The binder, a nanobody, covered a patch of helices and loops on an anti-anti-sigma factor from Micrococcales, possibly one domain of a larger protein. Exposed hydrophobic side chains lay there beside serines and acidic residues.

Target: MPDANSSGQPSRSAGGGRAETGTVQTLLESAYTRLVLSGEVDVALSEELTEAVAEAEAAGLPVRVDVRHVQFMDSSGIALLARLASRTPGRLTLIRPPDVVRFLLEVTRIGDLVDIVEEEPADQGA

Starting nanobody: DVQLQASGGGSVQAGGSLRLSCVASQNTEDMLEMGWYRQVPGSQRERVALIIRDYINYAGSVEGRFTISRDNAKNSIYLQMNNLKPEDSAVYYCRAFLDGDYWGQGTQVTVSS

The two are predicted to dock like this:
Amino acid sequence: MPDANSSGQPSRSAGGGRAETGTVQTLLESAYTRLVLSGEVDVALSEELTEAVAEAEAAGLPVRVDVRHVQFMDSSGIALLARLASRTPGRLTLIRPPDVVRFLLEVTRIGDLVDIVEEEPADQGA
Amino acid sequence: DVQLQASGGGSVQAGGSLRLSCVASQNTEDMLEMGWYRQVPGSQRERVALIIRDYINYAGSVEGRFTISRDNAKNSIYLQMNNLKPEDSAVYYCRAFLDGDYWGQGTQVTVSS
Repeated sequence: MPDANSSGQPSRSAGGGRAETGTVQTLLESAYTRLVLSGEVDVALSEELTEAVAEAEAAGLPVRVDVRHVQFMDSSGIALLARLASRTPGRLTLIRPPDVVRFLLEVTRIGDLVDIVEEEPADQGA
Repeated sequence: DVQLQASGGGSVQAGGSLRLSCVASQNTEDMLEMGWYRQVPGSQRERVALIIRDYINYAGSVEGRFTISRDNAKNSIYLQMNNLKPEDSAVYYCRAFLDGDYWGQGTQVTVSS
């Protein structure tokens, strides 16, 4: 069952709140590389996450990672963020992290390496 | 380098219980993650129960039935598996993440109906 994970204790009911299969999508834009993560970002995505980091490194642009639809992240997702922060230009931007991601950034100290935004910098009048 | 040894698997009837153990060769308190994943032949490994620092997360399919715990004095984590179902049958792998991924060799759990 690809949706076996819950989004937290209160939403794991059989009729709703089912976790989504994790995905990662890389979009090469003119000024930055966008990664869009969703669902359960864990070891099942290991190859896709490795490929996404390689694409972002090769593009050589600042990176924005949209995490608004992430339901959970294990060390695979945390490692992706750390690698992006260390291997791509500028500070890594995380867009709209949910509480689970914010907590993981805090306990792993990755939050010190990233900028968190609720709206994209380019959307503010660029 | 981290070495992991998992044990405690076996065969049990549905509704039964098993307790898995995983012993690490280094201090478990230093790990970013330790936890249990499982795999049925032909499928990807799926998360079961994780400790990331002190945050504990369970897959929805096992929440309420499985309990992960850590004993740093013994460099070990455990998975107490209660009310087992046939769909829990899999090879269970211990994982540790420190400066990279480390995996144990796995322990087979078989639940018959």

Structures and effects all came from computation, not experiment. Nanobody numbering runs sequentially along the chain.

Initially, the binder's CDR2 lay across the target's Phe72, Phe103, Leu104 and Val107, while CDR1 and CDR3 met around its Ser75. Framework residues covered the target's Val43 and paired with its Glu40 and Asp42. Each mutant was built from, and compared with, the best design so far, the incumbent.

What the Y55I and N57S swaps in CDR2 did to predicted binding was reduce it sharply. The binder's Tyr55 had rested on the target's Phe72, Phe103 and Leu104, and its Asn57 on Phe72. The mutant could not be placed reliably; shortening both residues may have left that patch uncovered.

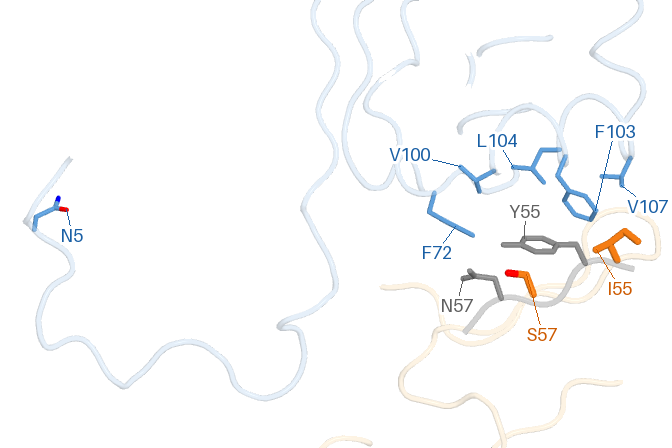
Y55I and N57S near the target's Phe72, Phe103 and Leu104, with old side chains gray, new ones orange and target residues blue. These views use one predicted model apiece and draw its polar contacts as dashes; the description keeps to bonds found in a majority of the models.

With L98K in CDR3, the modelled complex was about as stable as before. Neither leucine nor lysine kept contact with the target, although the pose shifted and the binder's Arg95 reached the target's Val43. The starting design remained the incumbent.

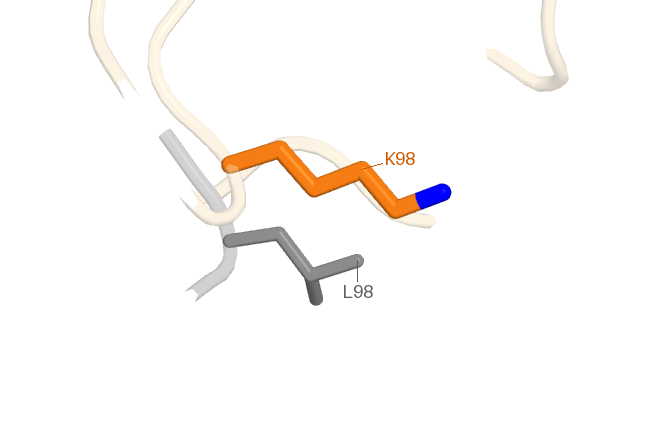
L98K, with no target residue close enough to draw.

For Y55A with Y58R, the computed verdict was a loss. Alanine gave up the CDR2 tyrosine's packing against the target's Phe72, Phe103 and Leu104, while binder position 58 had no lasting contact either way. The lost packing was the likelier cause, and a new hydrogen bond from the binder's Arg95 to the target's Ser75 evidently did not compensate.

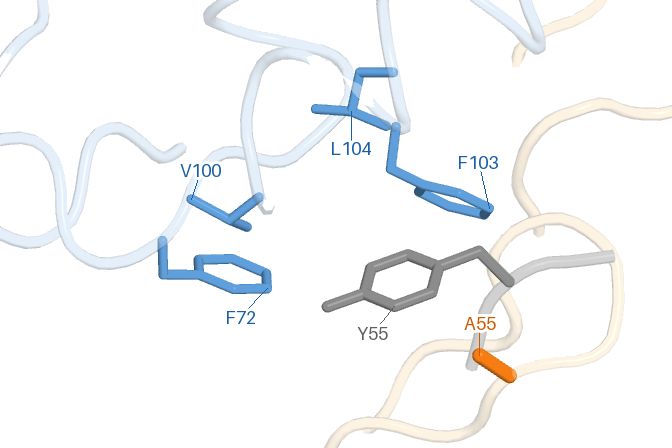
Y55A beside the target's Phe72, Val100, Phe103 and Leu104.

The mutant carrying R53L and F97W was predicted to bind far worse. In CDR2, Arg53 had hydrogen-bonded to the backbone of the target's Val107, which a leucine side chain cannot do. In CDR3, Phe97 had leaned on the target's Ser75 and Ala79, where tryptophan may have been too bulky. No dependable pose emerged to separate these possibilities.

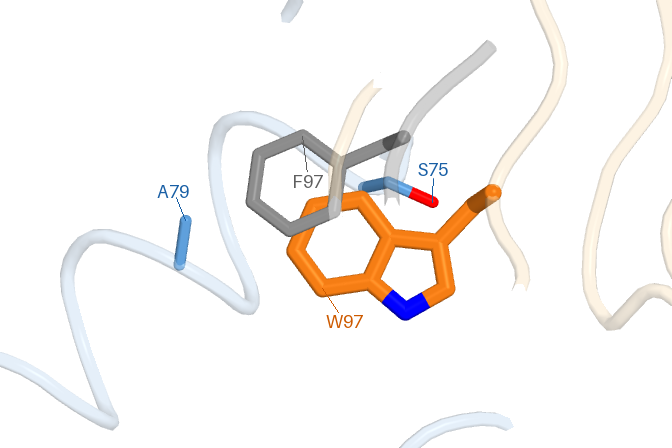
F97W beside the target's Ser75 and Ala79.

L50Q with I52N cut predicted binding severely. These CDR2 residues had both touched the target's Asp74, with Leu50 also covering its Phe72 and Ile52 its Leu104. The mutant found no convincing position, plausibly because polar amides are costly to bury against hydrophobic side chains.

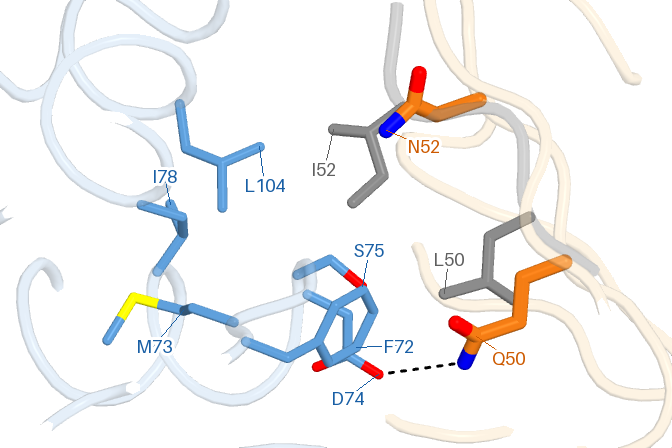
L50Q and I52N near the target's Phe72, Asp74 and Leu104.

Once the binder acquired R95E and F97L in CDR3, the modelled complex was much less stable. Its Arg95 had formed a salt bridge with the target's Asp74 and a hydrogen bond with Ser76. Glutamate would face that aspartate with a like charge, and leucine removed the ring against the target's Ser75 and Ala79. Repulsion was the likelier culprit, though the pose was too uncertain to show it.

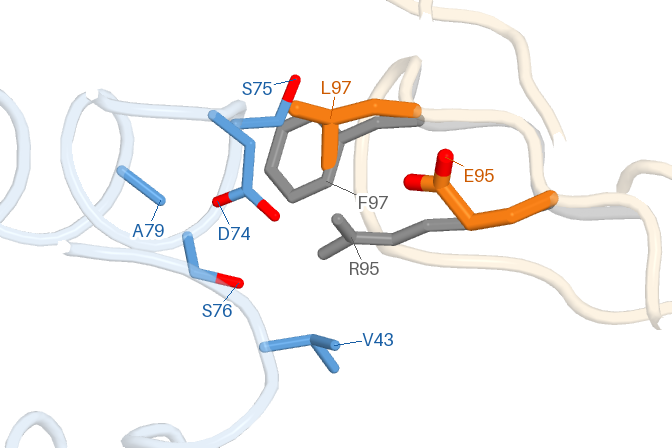
R95E and F97L laid onto the earlier pose, near the target's Asp74, Ser75, Ser76 and Ala79.

M31F with N57F registered a predicted gain. The binder's Asn57 had reached only the target's Phe72, whereas phenylalanine also met Phe103 and Leu104, suggesting a good match of ring to hydrophobic surface. Position 31 in CDR1 had no consistent contact before or after. As the pose adjusted, the binder's Tyr55 took over packing on the target's Val107 from Arg53. Both swaps entered the incumbent.

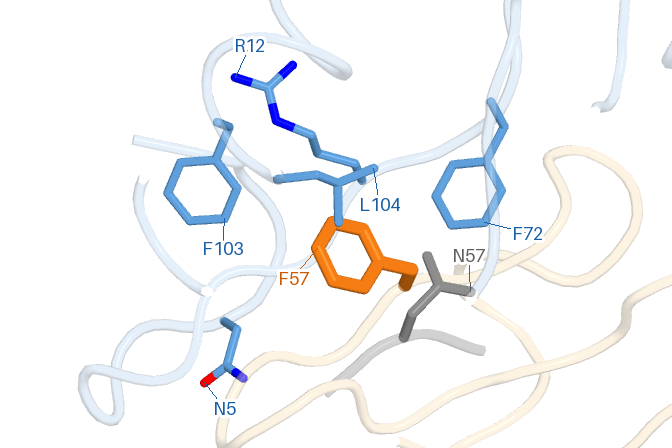
N57F beside the target's Phe72, Phe103 and Leu104.

The Y55F and F57Y mutant was expected to bind much more weakly. It removed a hydroxyl from the binder ring touching the target's Phe103 and Val107, and added one to the ring touching Phe72, Phe103 and Leu104. No trustworthy pose resulted. Burying the new hydroxyl may have been costly, but neither swap was isolated.

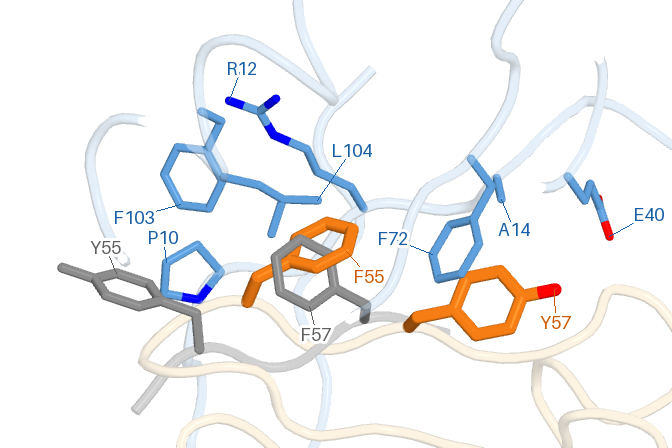
Y55F and F57Y near the target's Phe72, Phe103 and Leu104.

What R53K did to predicted binding was improve it. The binder's arginine had by then settled against the target's Thr108; lysine lay against Val107 instead, while the binder's Ile52 lost contact with the target's Ile78. The slimmer chain may have fitted this helix better while keeping its charge, though the contacts offered little explanation. Lys53 joined the incumbent.

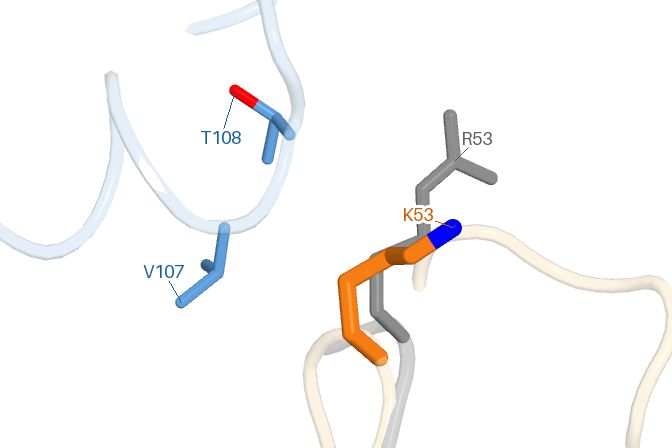
R53K beside the target's Val107 and Thr108.

With I52S and Y55N, the computed complex became far less stable. The binder's Ile52 had covered the target's Leu104, and its Tyr55 had covered Phe103 and Val107. The mutant had no reliable placement, probably because short polar residues offered that helix too little nonpolar surface.

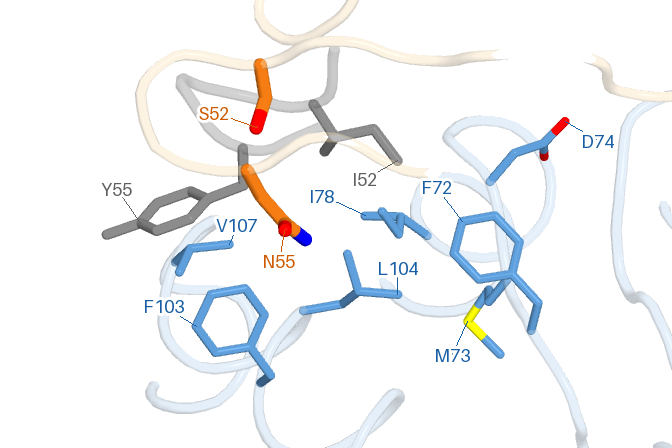
I52S and Y55N laid onto the earlier pose, near the target's Phe103, Leu104 and Val107.

For L32P with F57Y, the verdict was a heavy predicted loss. Leu32 in CDR1 had touched the target's Ser75, and proline could have distorted that loop. Tyrosine again brought a hydroxyl toward the target's Phe72, Phe103 and Leu104. Without a credible pose, the blame could not be divided.

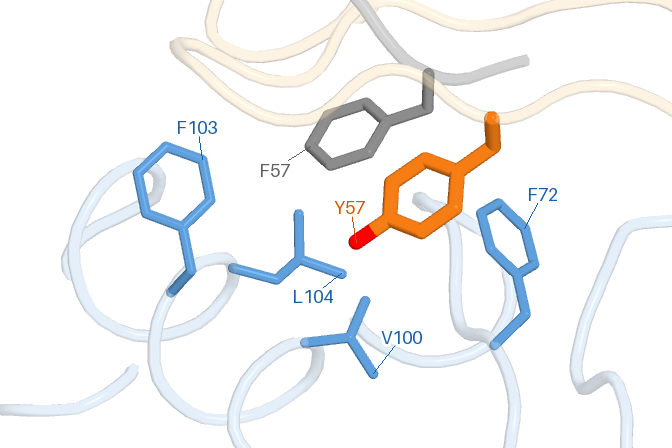
F57Y beside the target's Phe72, Val100, Phe103 and Leu104.

The mutant combining Y55R and L98K was predicted to bind better. Arginine kept the tyrosine's contact with the target's Phe103 but not Val107; its long chain and flat, charged tip can suit an aromatic face. In the shifted pose, the binder's Ile52 gained the target's Phe103, and its Phe57 traded Leu104 for Val100. Lys98 still made no lasting contact and had been neutral on an earlier background, which pointed to Arg55 without proving it. Both swaps were carried forward.

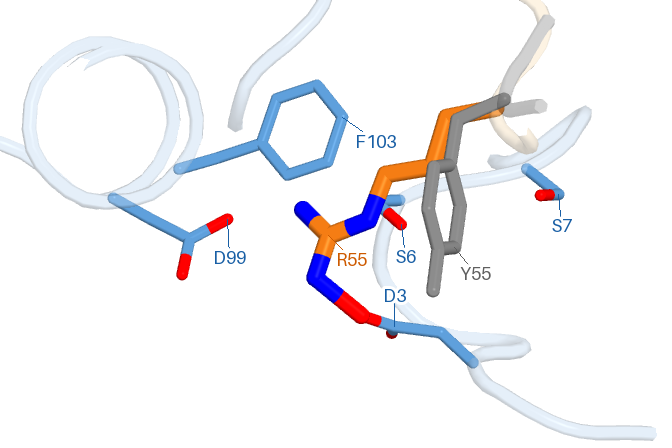
Y55R, with the old binder laid onto the new pose, near the target's Asp99 and Phe103.

After I56L in CDR2, the modelled complex was roughly as stable as the incumbent's. Isoleucine had only grazed the target's Ser7 and Gly8, and leucine kept no contact, so little seemed to be at stake. The swap was not retained.

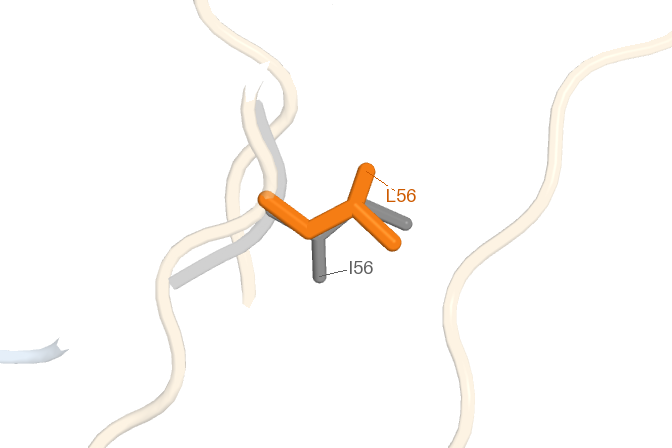
I56L, with no target residue near enough to show.

D54G with F57L came out as a large computed loss. The binder's Asp54 had merely brushed the target's Phe103, and glycine lost even that. Leucine at 57 held the target's Phe72 but let go of Val100 and Phe103, and the binder's Arg95 lost its hydrogen bond to the target's Ser75. Hydrophobicity without the ring's reach seemed insufficient, although glycine may also have loosened CDR2.

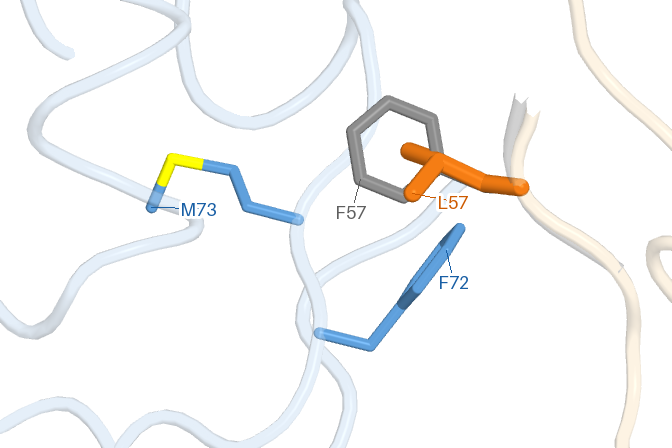
F57L, with the old binder laid onto the new pose, beside the target's Phe72 and Met73.

The F57Y and F97T mutant was expected to bind worse. Tyrosine kept the target's Phe72 and Val100 but lost Phe103, while threonine gave up the target's Ala79 and hydrogen-bonded to Ser75. As the pose moved, the binder's Lys53 reached the target's Phe103, but its Ile52 came away from both Phe103 and Leu104, apparently weakening the hydrophobic core of the interface.

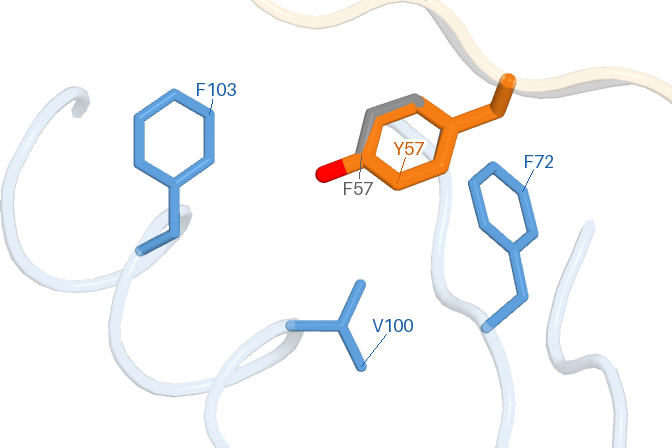
F57Y, with the old binder laid onto the new pose, near the target's Phe72, Val100 and Phe103.

F97T alone did essentially nothing to predicted binding, and the incumbent stood. Threonine still touched the target's Ser75, and its hydrogen bond there may have offset the lost packing on Ala79. This implicated F57Y in the preceding loss, consistent with every mutant that carried Tyr57.

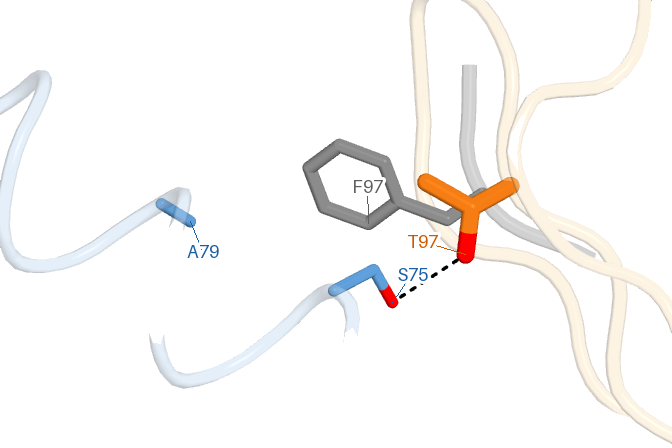
F97T beside the target's Ser75 and Ala79.

The best design overall carried M31F, R53K, Y55R, N57F and L98K. Its interface was modelled with confidence, and it was predicted to bind far better than the starting nanobody.

Final nanobody: DVQLQASGGGSVQAGGSLRLSCVASQNTEDFLEMGWYRQVPGSQRERVALIIKDRIFYAGSVEGRFTISRDNAKNSIYLQMNNLKPEDSAVYYCRAFKDGDYWGQGTQVTVSS

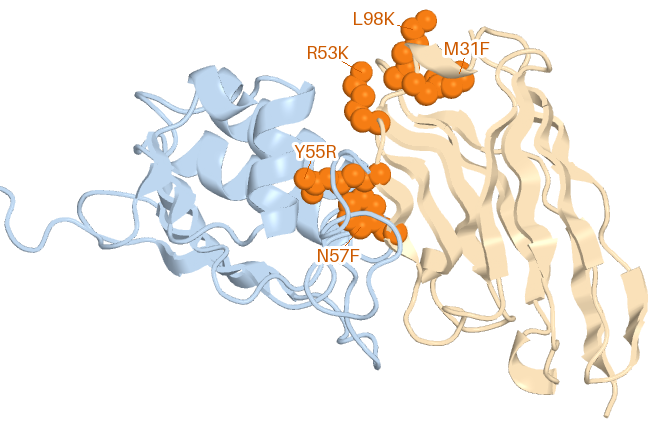
The whole final complex, with the target pale blue, the binder pale orange and side chains that differ from the start as orange spheres.

The predictions favored hydrophobic cover from CDR2 over the target's Phe72, Val100, Phe103 and Leu104, supplied by the binder's Leu50, Ile52 and Phe57. Beside these, they favored long, positive side chains: lysine at binder position 53 against the target's Val107, and arginine at 55 against Phe103.

On the polar side, the favored designs kept Arg95 paired with the target's Asp74 and bonded to Ser75 and Ser76. The binder's Glu33 on the target's Ser75, Tyr37 and Trp103 on Val43, and Arg47 on Glu40 also held the interface, but were never varied. Binder position 97 accepted phenylalanine or threonine, and positions 56 and 98 appeared peripheral.

The clearest swap to avoid was tyrosine at binder position 57. On the weaker evidence of paired swaps, the predictions also disfavored smaller residues there, polar residues at 50 and 52, short ones at 55, proline at 32, and a negative charge at 95 facing the target's Asp74.